# Editing a nanobody against a Mesorhizobium DUF6894 protein

The surface this nanobody covers on its target, a DUF6894 domain-containing protein from an unclassified Mesorhizobium, consists mainly of one face of a helix and the loops beside it. Acidic side chains are plentiful there, interspersed with a few nonpolar ones.

Target sequence: MPTFHFHVDNGEFNPDDEGVDLPDLDAARQEAVRAAGEMINDSKRSFWEHMTPWIMNVTDDRNRLLFTLQFAAKVPSGEALYIPRERETKNPPAEASG

Starting nanobody (VHH): QVQLQESGGGLVQAGGSLRLSCAASGSLSSFYRMGWYRQAPGKEREFVAAILLSGVTNYADSVKGRFTISRDNAKNTVYLQMNSLKPEDTAVYYCAVKRRDNPSEKYWGQGTQVTVSS

A model of the two together, with the target as the first chain:
Amino acid sequence: MPTFHFHVDNGEFNPDDEGVDLPDLDAARQEAVRAAGEMINDSKRSFWEHMTPWIMNVTDDRNRLLFTLQFAAKVPSGEALYIPRERETKNPPAEASG
Amino acid sequence: QVQLQESGGGLVQAGGSLRLSCAASGSLSSFYRMGWYRQAPGKEREFVAAILLSGVTNYADSVKGRFTISRDNAKNTVYLQMNSLKPEDTAVYYCAVKRRDNPSEKYWGQGTQVTVSS
Repeated sequence: MPTFHFHVDNGEFNPDDEGVDLPDLDAARQEAVRAAGEMINDSKRSFWEHMTPWIMNVTDDRNRLLFTLQFAAKVPSGEALYIPRERETKNPPAEASG
Repeated sequence: QVQLQESGGGLVQAGGSLRLSCAASGSLSSFYRMGWYRQAPGKEREFVAAILLSGVTNYADSVKGRFTISRDNAKNTVYLQMNSLKPEDTAVYYCAVKRRDNPSEKYWGQGTQVTVSS
């Protein structure tokens, strides 16, 4: 089984020297999302206090970067209105074409 | 803080079995990675086995098929079942964990001696 390393940078670099043996890249992607979700949720410090992006870089045994997960917040510098996108219809009505 | 206490070590003849226990001071669900490591005299500490919160397990090649890591969340305890023991397995065995909320730190137990006689 290939080995994947899940390095975390949450304002402090947290290397994953040992890694985890998983069957393939799809398994690595799923484990990365699960682990990131748990770690972000359990943060001892408020994510908002630091506003530092949370980053996970996943590599193979040769330190080749396979993918990156990022969780970040942006606060508008001034007034910004949120305008929701319109919901797309799955099957346009036939009468709308007329 | 995390406190870990290993037990179950001892003297056993080659081919025998032992089960190591690692009791944690808190819930196992607070740990992302729980593992066993060992150190023989004059050697560096080496990885033996790990179990992730997801249930994924990893083993060193030298113990695959002979050792099994498991956990009992109700007892806040991690186990290492060691079968078909060899003299080369003689070492102090350490439990170690990484917390979900602080993955940069590894917390270690005090160790338990395993001695396998030929």

Residues are numbered sequentially along each chain, without an antibody numbering scheme. Nothing here is measured: the structures are predicted, and each effect on binding is a computational judgment of the modelled interface. Every variant is compared with the parent sequence, meaning the best design so far, and edits are always on the binder.

## Leu52→Asn and Pro103→Ser

Leu52 in CDR2 rests against the target's Val20 and Glu31, while Pro103 in CDR3 lies on the target's Met39. Replacing both is predicted to weaken binding sharply. No reliable pose emerges, so there are no new contacts to inspect. Trading two nonpolar contacts for small polar groups is a plausible cause, though their shares cannot be separated.

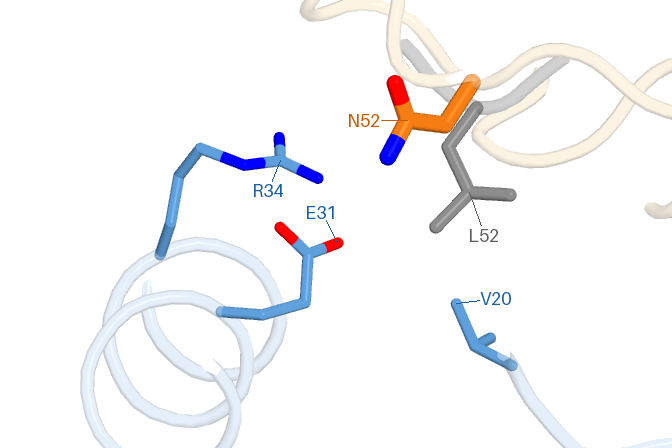
Leu52→Asn, overlaid on the parent's pose near target Val20, Glu31 and Arg34, with the old side chain gray, the new one orange and target residues blue. In every panel, a dashed line is a polar contact in that particular model; a bond that most other predictions lack is treated as absent in the text.

## Leu52→Gln and Asn58→Met

Leu52 changes again, now alongside CDR2's Asn58, which touches the target's Val20 and Asp21 and hydrogen-bonds to the Asp21 backbone. The calculation strongly disfavors the pair and cannot place the binder with confidence. Glutamine puts a polar amide beside a valine, and methionine cannot replace asparagine's hydrogen bond; either could matter.

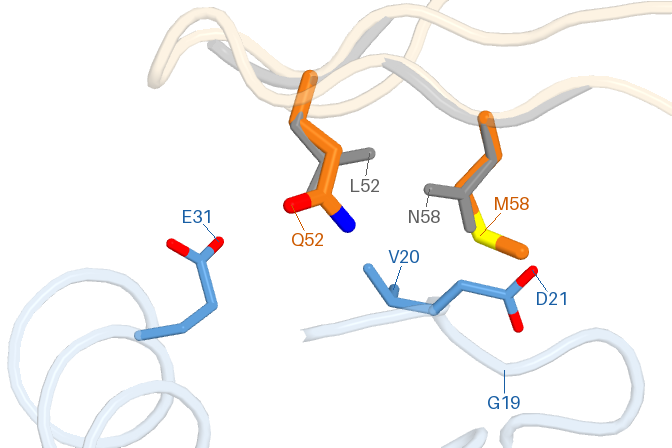
Leu52→Gln and Asn58→Met, overlaid on the parent's pose beside target Gly19, Val20, Asp21 and Glu31.

## Asn58→Asp

Here the only edit is to the asparagine that bonds to the backbone of target Asp21. The modelled interface deteriorates badly, leaving no dependable pose. Aspartate has nearly the same shape, so the likely trouble is chemical: it cannot donate a side-chain hydrogen bond, and it brings negative charge up to an acidic loop.

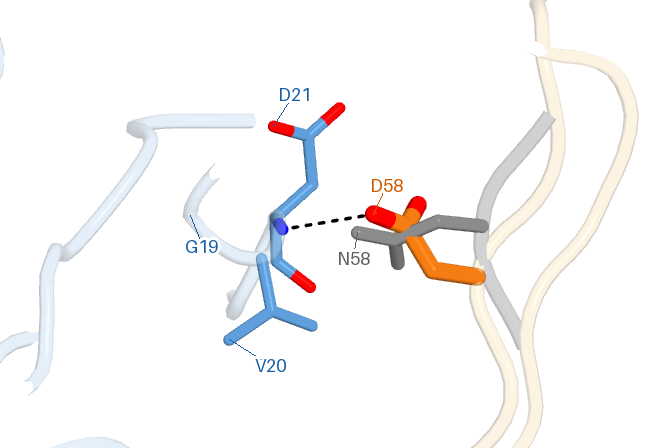
Asn58→Asp with target Gly19, Val20 and Asp21.

## Tyr32→Phe and Leu53→Gln

Tyr32 in CDR1 hydrogen-bonds to the target's Glu31 and covers its Ala35 and Met39. Leu53 in CDR2 leans on target Glu38. The variant is about level by the score, and the parent sequence stays. Phe32 keeps the nonpolar contacts without the hydrogen bond, and Gln53 only grazes Glu38. Neither the tyrosine hydroxyl nor the leucine contact seems essential, unless the edits offset each other.

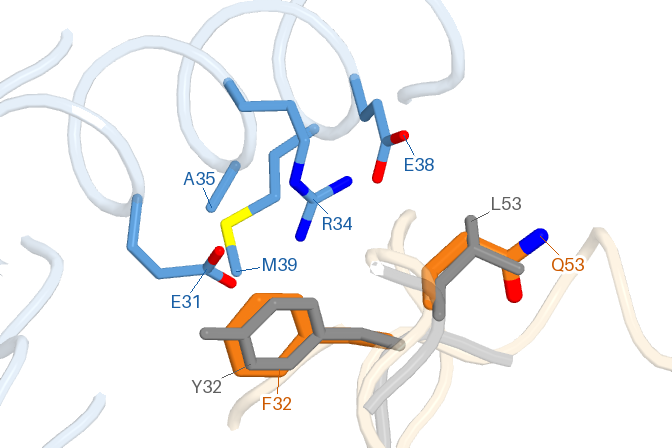
Tyr32→Phe and Leu53→Gln along target Glu31, Arg34, Ala35, Glu38 and Met39.

## Ser54→Gly and Arg100→Glu

Ser54 in CDR2 hydrogen-bonds to target Glu31 and touches target Arg34; Arg100 in CDR3 forms a salt bridge with target Asp42. Together the edits are computed to be very unfavorable, and the pose becomes uncertain. Glycine removes a hydroxyl while glutamate turns an attraction into probable repulsion, so both are suspects.

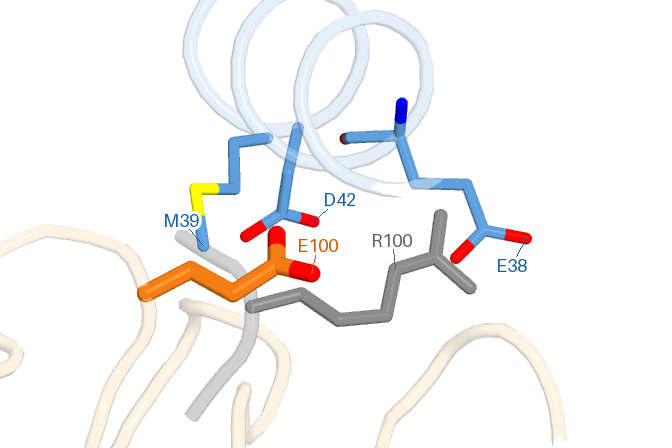
Arg100→Glu near target Glu38, Met39 and Asp42.

## Tyr32→Glu and Asn58→Lys

Tyr32 sits on the target helix at Glu31, Ala35 and Met39, and Asn58 on the target loop at Val20 and Asp21. Putting charges at both positions is predicted to strengthen binding, and this variant becomes the parent sequence.

Glu32 forms a salt bridge with target Arg34 and still touches Met39, although it lies near the like-charged Glu31. Lys58 stretches along the target's Gly19, Val20 and Asp21, pairing with Asp21 and hydrogen-bonding to Thr3. Elsewhere, binder Arg33 gains a salt bridge to target Asp16 and framework Phe47 meets target Glu18, while Pro103 leaves target Met39 and Ser104 loses a hydrogen bond to target Asn14. Charge complementarity probably helps, but neither edit can claim the gain alone.

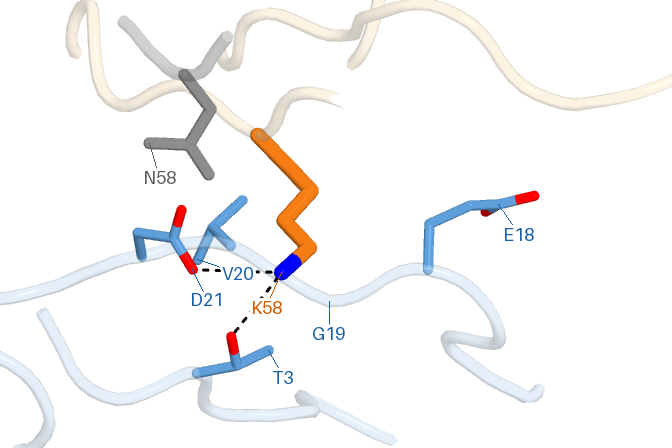
Asn58→Lys beside target Thr3, Glu18, Gly19, Val20 and Asp21.

## Val56→Leu and Lys98→Leu

Val56 in CDR2 nestles against the target's Val20 and Leu22, whereas Lys98 in CDR3 just brushes target Pro15. The double-leucine variant is far inferior by the score and has no trustworthy pose. Position 56 may lack room for a longer side chain, or losing a positive charge may hurt against this acidic surface.

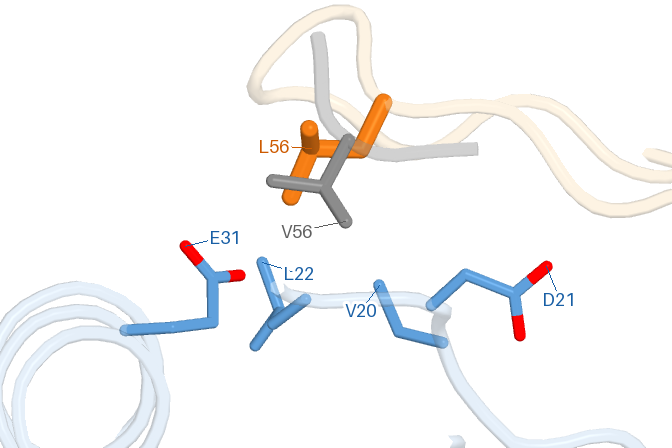
Val56→Leu among target Val20, Asp21, Leu22 and Glu31.

## Pro103→Ile

In the current parent sequence, Pro103 touches only target Asn14. With isoleucine there, the modelled interface improves, and the edit is carried forward. Ile103 keeps that contact and also reaches the target's Val8 and Met39, while neighboring Ser104 regains its hydrogen bond to Asn14. This single edit suggests that a larger aliphatic side chain fills a nonpolar patch between strand and helix that proline leaves open.

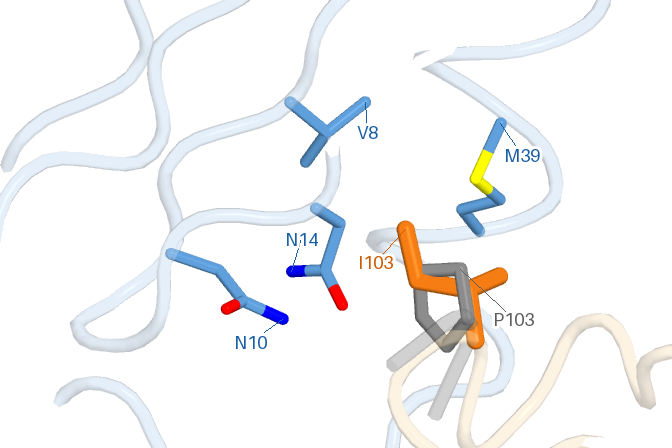
Pro103→Ile with target Val8, Asn10, Asn14 and Met39.

## Ser54→Gly

This time Ser54, which bonds to target Glu31 and touches Arg34, is edited alone. The change is predicted to weaken binding. Glycine loses the hydrogen bond and hardly reaches Arg34, so the hydroxyl appears useful, though added loop flexibility could also contribute. The loss is milder than with Arg100→Glu included, hinting that the charge reversal was costly too, although the parent sequence has since changed.

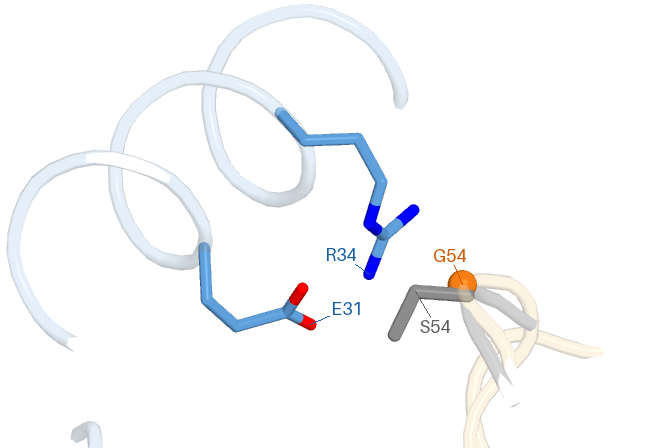
Ser54→Gly next to target Glu31 and Arg34.

## Glu32→Pro and Arg33→Thr

In CDR1, Glu32 pairs with target Arg34 while sitting near target Glu31 and Glu38. Arg33 bridges the target's Asp16 and Glu18 and hydrogen-bonds to the Gly19 backbone. This variant is heavily disfavored by the calculation, with no convincing placement on the target. It gives up the salt bridges of both residues, and proline may also distort the loop.

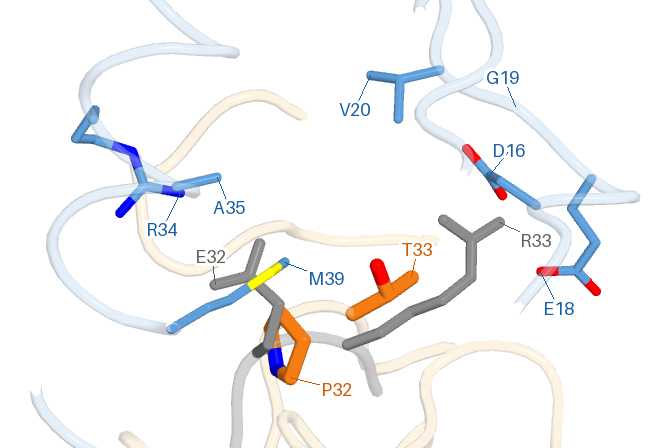
Glu32→Pro and Arg33→Thr with target Asp16, Glu18, Gly19, Arg34 and Met39.

## Val56→Ala and Arg100→Lys

Val56 contacts the target's Val20 and Leu22, and Arg100 now forms salt bridges with both Glu38 and Asp42 on the target helix. The two edits are computed to be favorable and enter the parent sequence.

Lys100 keeps both bridges and also lies against Glu38, while Ala56 retains only a faint touch on its partners. Binder Leu53 settles onto Glu38, and binder Glu32 is no longer close to that like charge. A better fit along the helix may explain the gain, though the edits are not isolated. Close packing at position 56 appears dispensable.

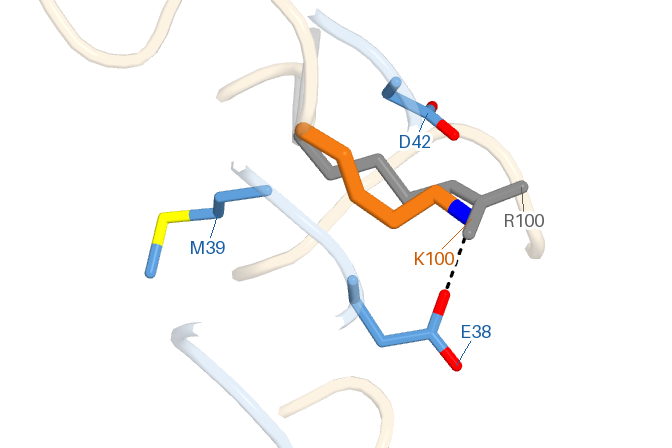
Arg100→Lys facing target Glu38, Met39 and Asp42.

## Leu53→Phe and Lys100→Tyr

Leu53 rests on target Glu38, and Lys100 pairs with Glu38 and Asp42. With aromatic rings at both positions, the modelled interface deteriorates.

The binder shifts: Tyr100 lies on the target's Asp16 and Met39, and Phe53 scarcely reaches Arg34. Binder Lys98 and Arg99 find salt bridges to target Glu18 and Asp42 respectively, but Ile103 loses target Val8 and Met39, and Asp101 loses Asp42. The new bridges apparently do not make up for the original arrangement.

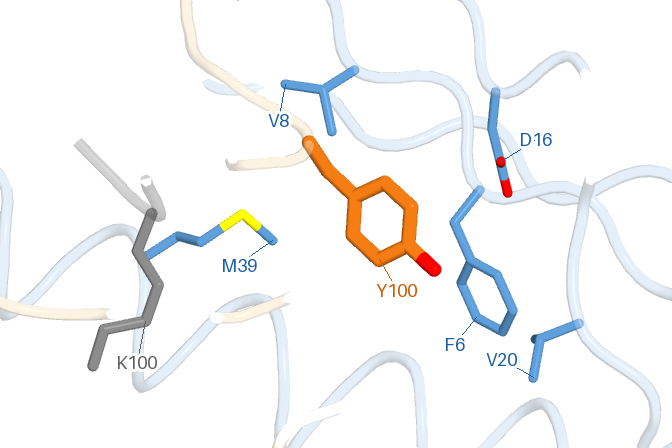
Lys100→Tyr, with the old binder overlaid on the new pose, near target Phe6, Val8, Asp16, Val20 and Met39.

## Leu52→Phe and Lys106→Asn

Leu52 sits on target Val20, and Lys106 in CDR3 makes only glancing contact with target Glu18. The result is far inferior by the score. Phe52 still meets Val20, and Asn106 has no stable partner. Binder Lys58 picks up contact with Glu18, but Arg33 loses its hydrogen bond to the target's Gly19 backbone. These modest changes do not explain so large a drop; crowding by the ring and the lost positive charge are both possibilities.

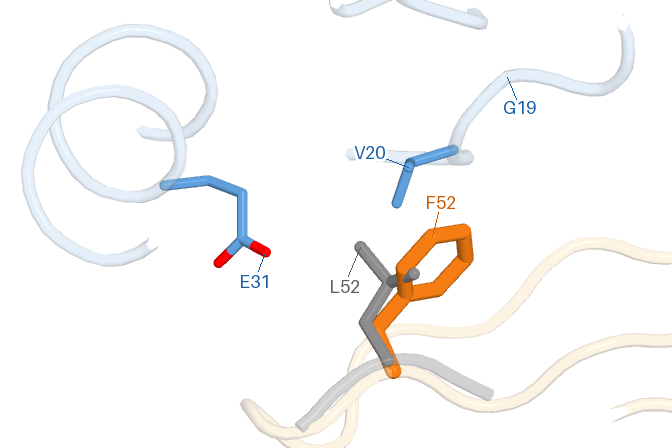
Leu52→Phe against target Gly19, Val20 and Glu31.

## Ser54→Arg and Ala56→Lys

Ser54 holds its hydrogen bond to target Glu31 beside Arg34, and Ala56 lightly touches the target's Val20 and Leu22. Introducing two long basic side chains is predicted to weaken binding greatly, and no pose is reliable. Even on an acidic target, positive charge probably needs the right location: Arg54 would approach another arginine, and Lys56 a nonpolar patch.

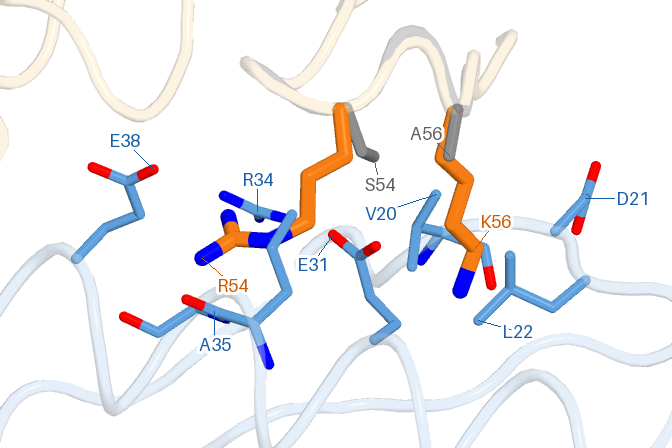
Ser54→Arg and Ala56→Lys, overlaid on the parent's pose near target Val20, Leu22, Glu31 and Arg34.

## Ser54→Tyr and Lys58→Arg

Ser54, the partner of target Glu31, changes together with Lys58, which runs along the target's Gly19 and Val20 and bonds to Thr3 and Asp21. The calculation disfavors this variant by a wide margin.

Tyr54 touches Arg34 but hydrogen-bonds to target Glu38 in place of Glu31. Arg58 keeps the lysine's partners and adds a hydrogen bond to the target's Glu18 backbone. The contacts look ample and do not account for the outcome, though losing the Glu31 bond would fit the result with glycine.

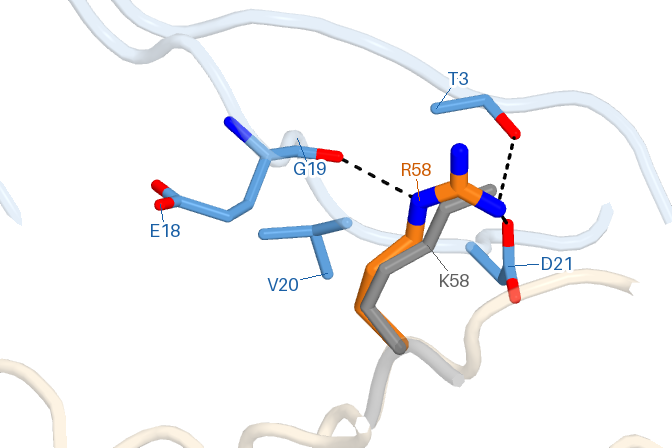
Lys58→Arg along target Thr3, Glu18, Gly19, Val20 and Asp21.

## Lys100→Arg and Ile103→Leu

Lys100 pairs with the target's Glu38 and Asp42, and Ile103 covers its Val8, Asn14 and Met39. The computed effect is essentially neutral, so the parent sequence is retained. Arg100 preserves both salt bridges with less packing, and Leu103 touches the same residues as isoleucine. Chemical class seems to matter more than exact shape at these two positions.

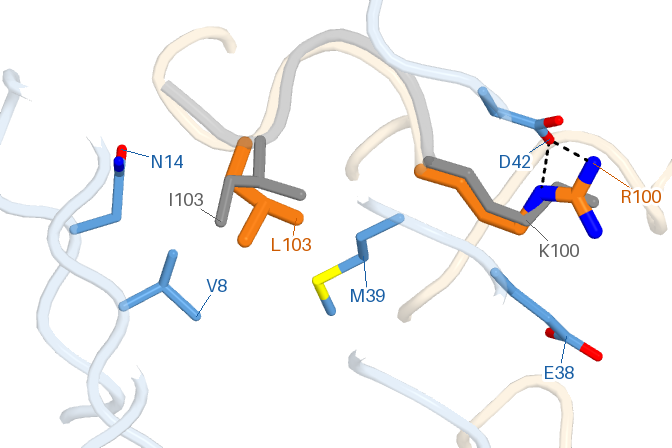
Lys100→Arg and Ile103→Leu with target Val8, Asn14, Glu38, Met39 and Asp42.

## Arg33→Lys and Leu53→Ser

Arg33 engages the target's Asp16, Glu18 and Gly19 backbone, while Leu53 lies on target Glu38. This combination is superior by the score and becomes the parent sequence.

Lys33 keeps both salt bridges without the backbone bond, and Ser53 only skims the target's Arg34 and Glu38. Binder Lys58 gains contact with Glu18, but Lys100 loses its bridge to Asp42, and Glu32 is again near Glu38. The contacts offer no clear explanation for the gain, though a small polar residue may suit the charged surroundings of position 53.

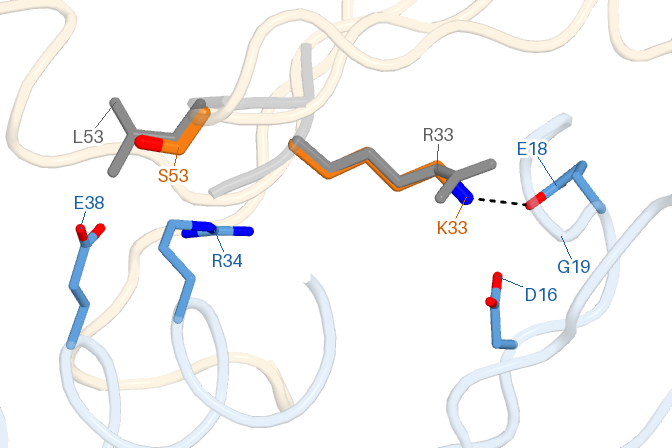
Arg33→Lys and Leu53→Ser with target Asp16, Glu18, Gly19, Arg34 and Glu38.

## Ser54→Ile and Ile103→Leu

Ser54 still hydrogen-bonds to target Glu31, and Ile103 still covers the target's Val8, Asn14 and Met39. The modelled interface deteriorates severely. Ile54 presses on Glu31 and Arg34 without a hydrogen bond, Leu103 keeps the isoleucine's contacts, and binder Lys100 comes near the like-charged Arg34. Since Leu103 appeared earlier in a neutral variant, position 54 is the likelier cause, although this pair does not isolate it.

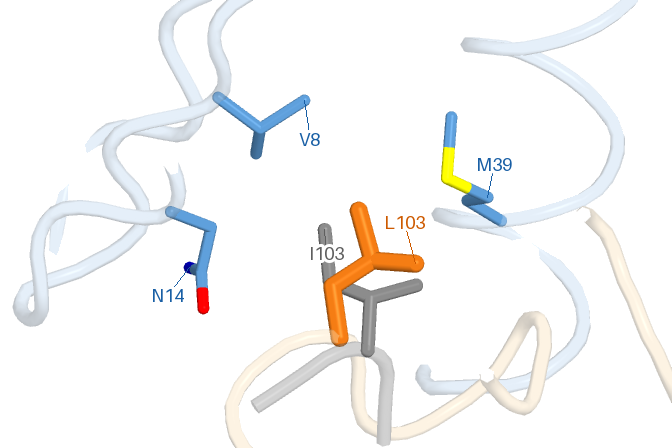
Ile103→Leu with target Val8, Asn14 and Met39.

## The resulting design

The best design carries Tyr32→Glu, Arg33→Lys, Leu53→Ser, Val56→Ala, Asn58→Lys, Arg100→Lys and Pro103→Ile. It is far superior to the start by the score, and its interface is predicted with confidence.

Final sequence: QVQLQESGGGLVQAGGSLRLSCAASGSLSSFEKMGWYRQAPGKEREFVAAILSSGATKYADSVKGRFTISRDNAKNTVYLQMNSLKPEDTAVYYCAVKRKDNISEKYWGQGTQVTVSS

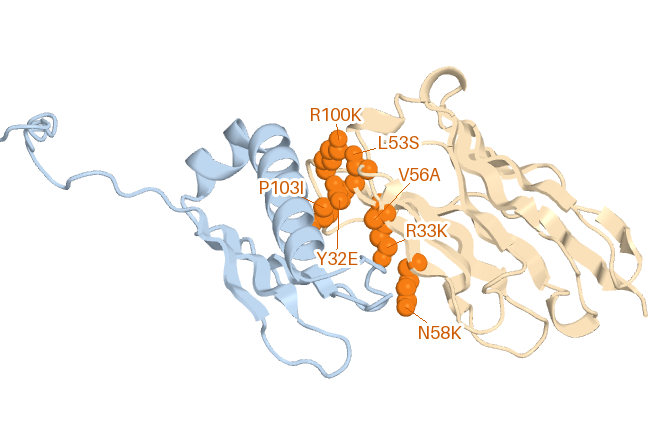
The whole final complex, with the target pale blue, the binder pale orange and the side chains that differ from the start as orange spheres.

## What this target wants from a binder

The predictions favor positive charges placed directly opposite the target's acids: binder Lys33 at Asp16 and Glu18, Lys58 at Asp21, and lysine or arginine at 100 beside Glu38 and Asp42. Binder Glu32 supplies the reverse pairing with target Arg34. Framework Tyr37 and Phe47 also meet target Glu18, and Ser104 bonds to target Glu12 and Asn14, though these three were never edited.

Between the charges, the calculations favor isoleucine or leucine at binder position 103, covering target Val8 and Met39, and serine at 54, bonding to target Glu31. Every variant replacing that serine fares worse. The same holds for Leu52 on target Val20, although it was never changed alone. Small residues suffice at binder positions 53 and 56.

The clearest thing to avoid, by these predictions, is aspartate at binder position 58. Paired edits also argue against losing the positive charge at 33 or 100 and against bulky side chains at 54 or 56. Extra contacts or extra positive charge do not by themselves ensure a better modelled interface.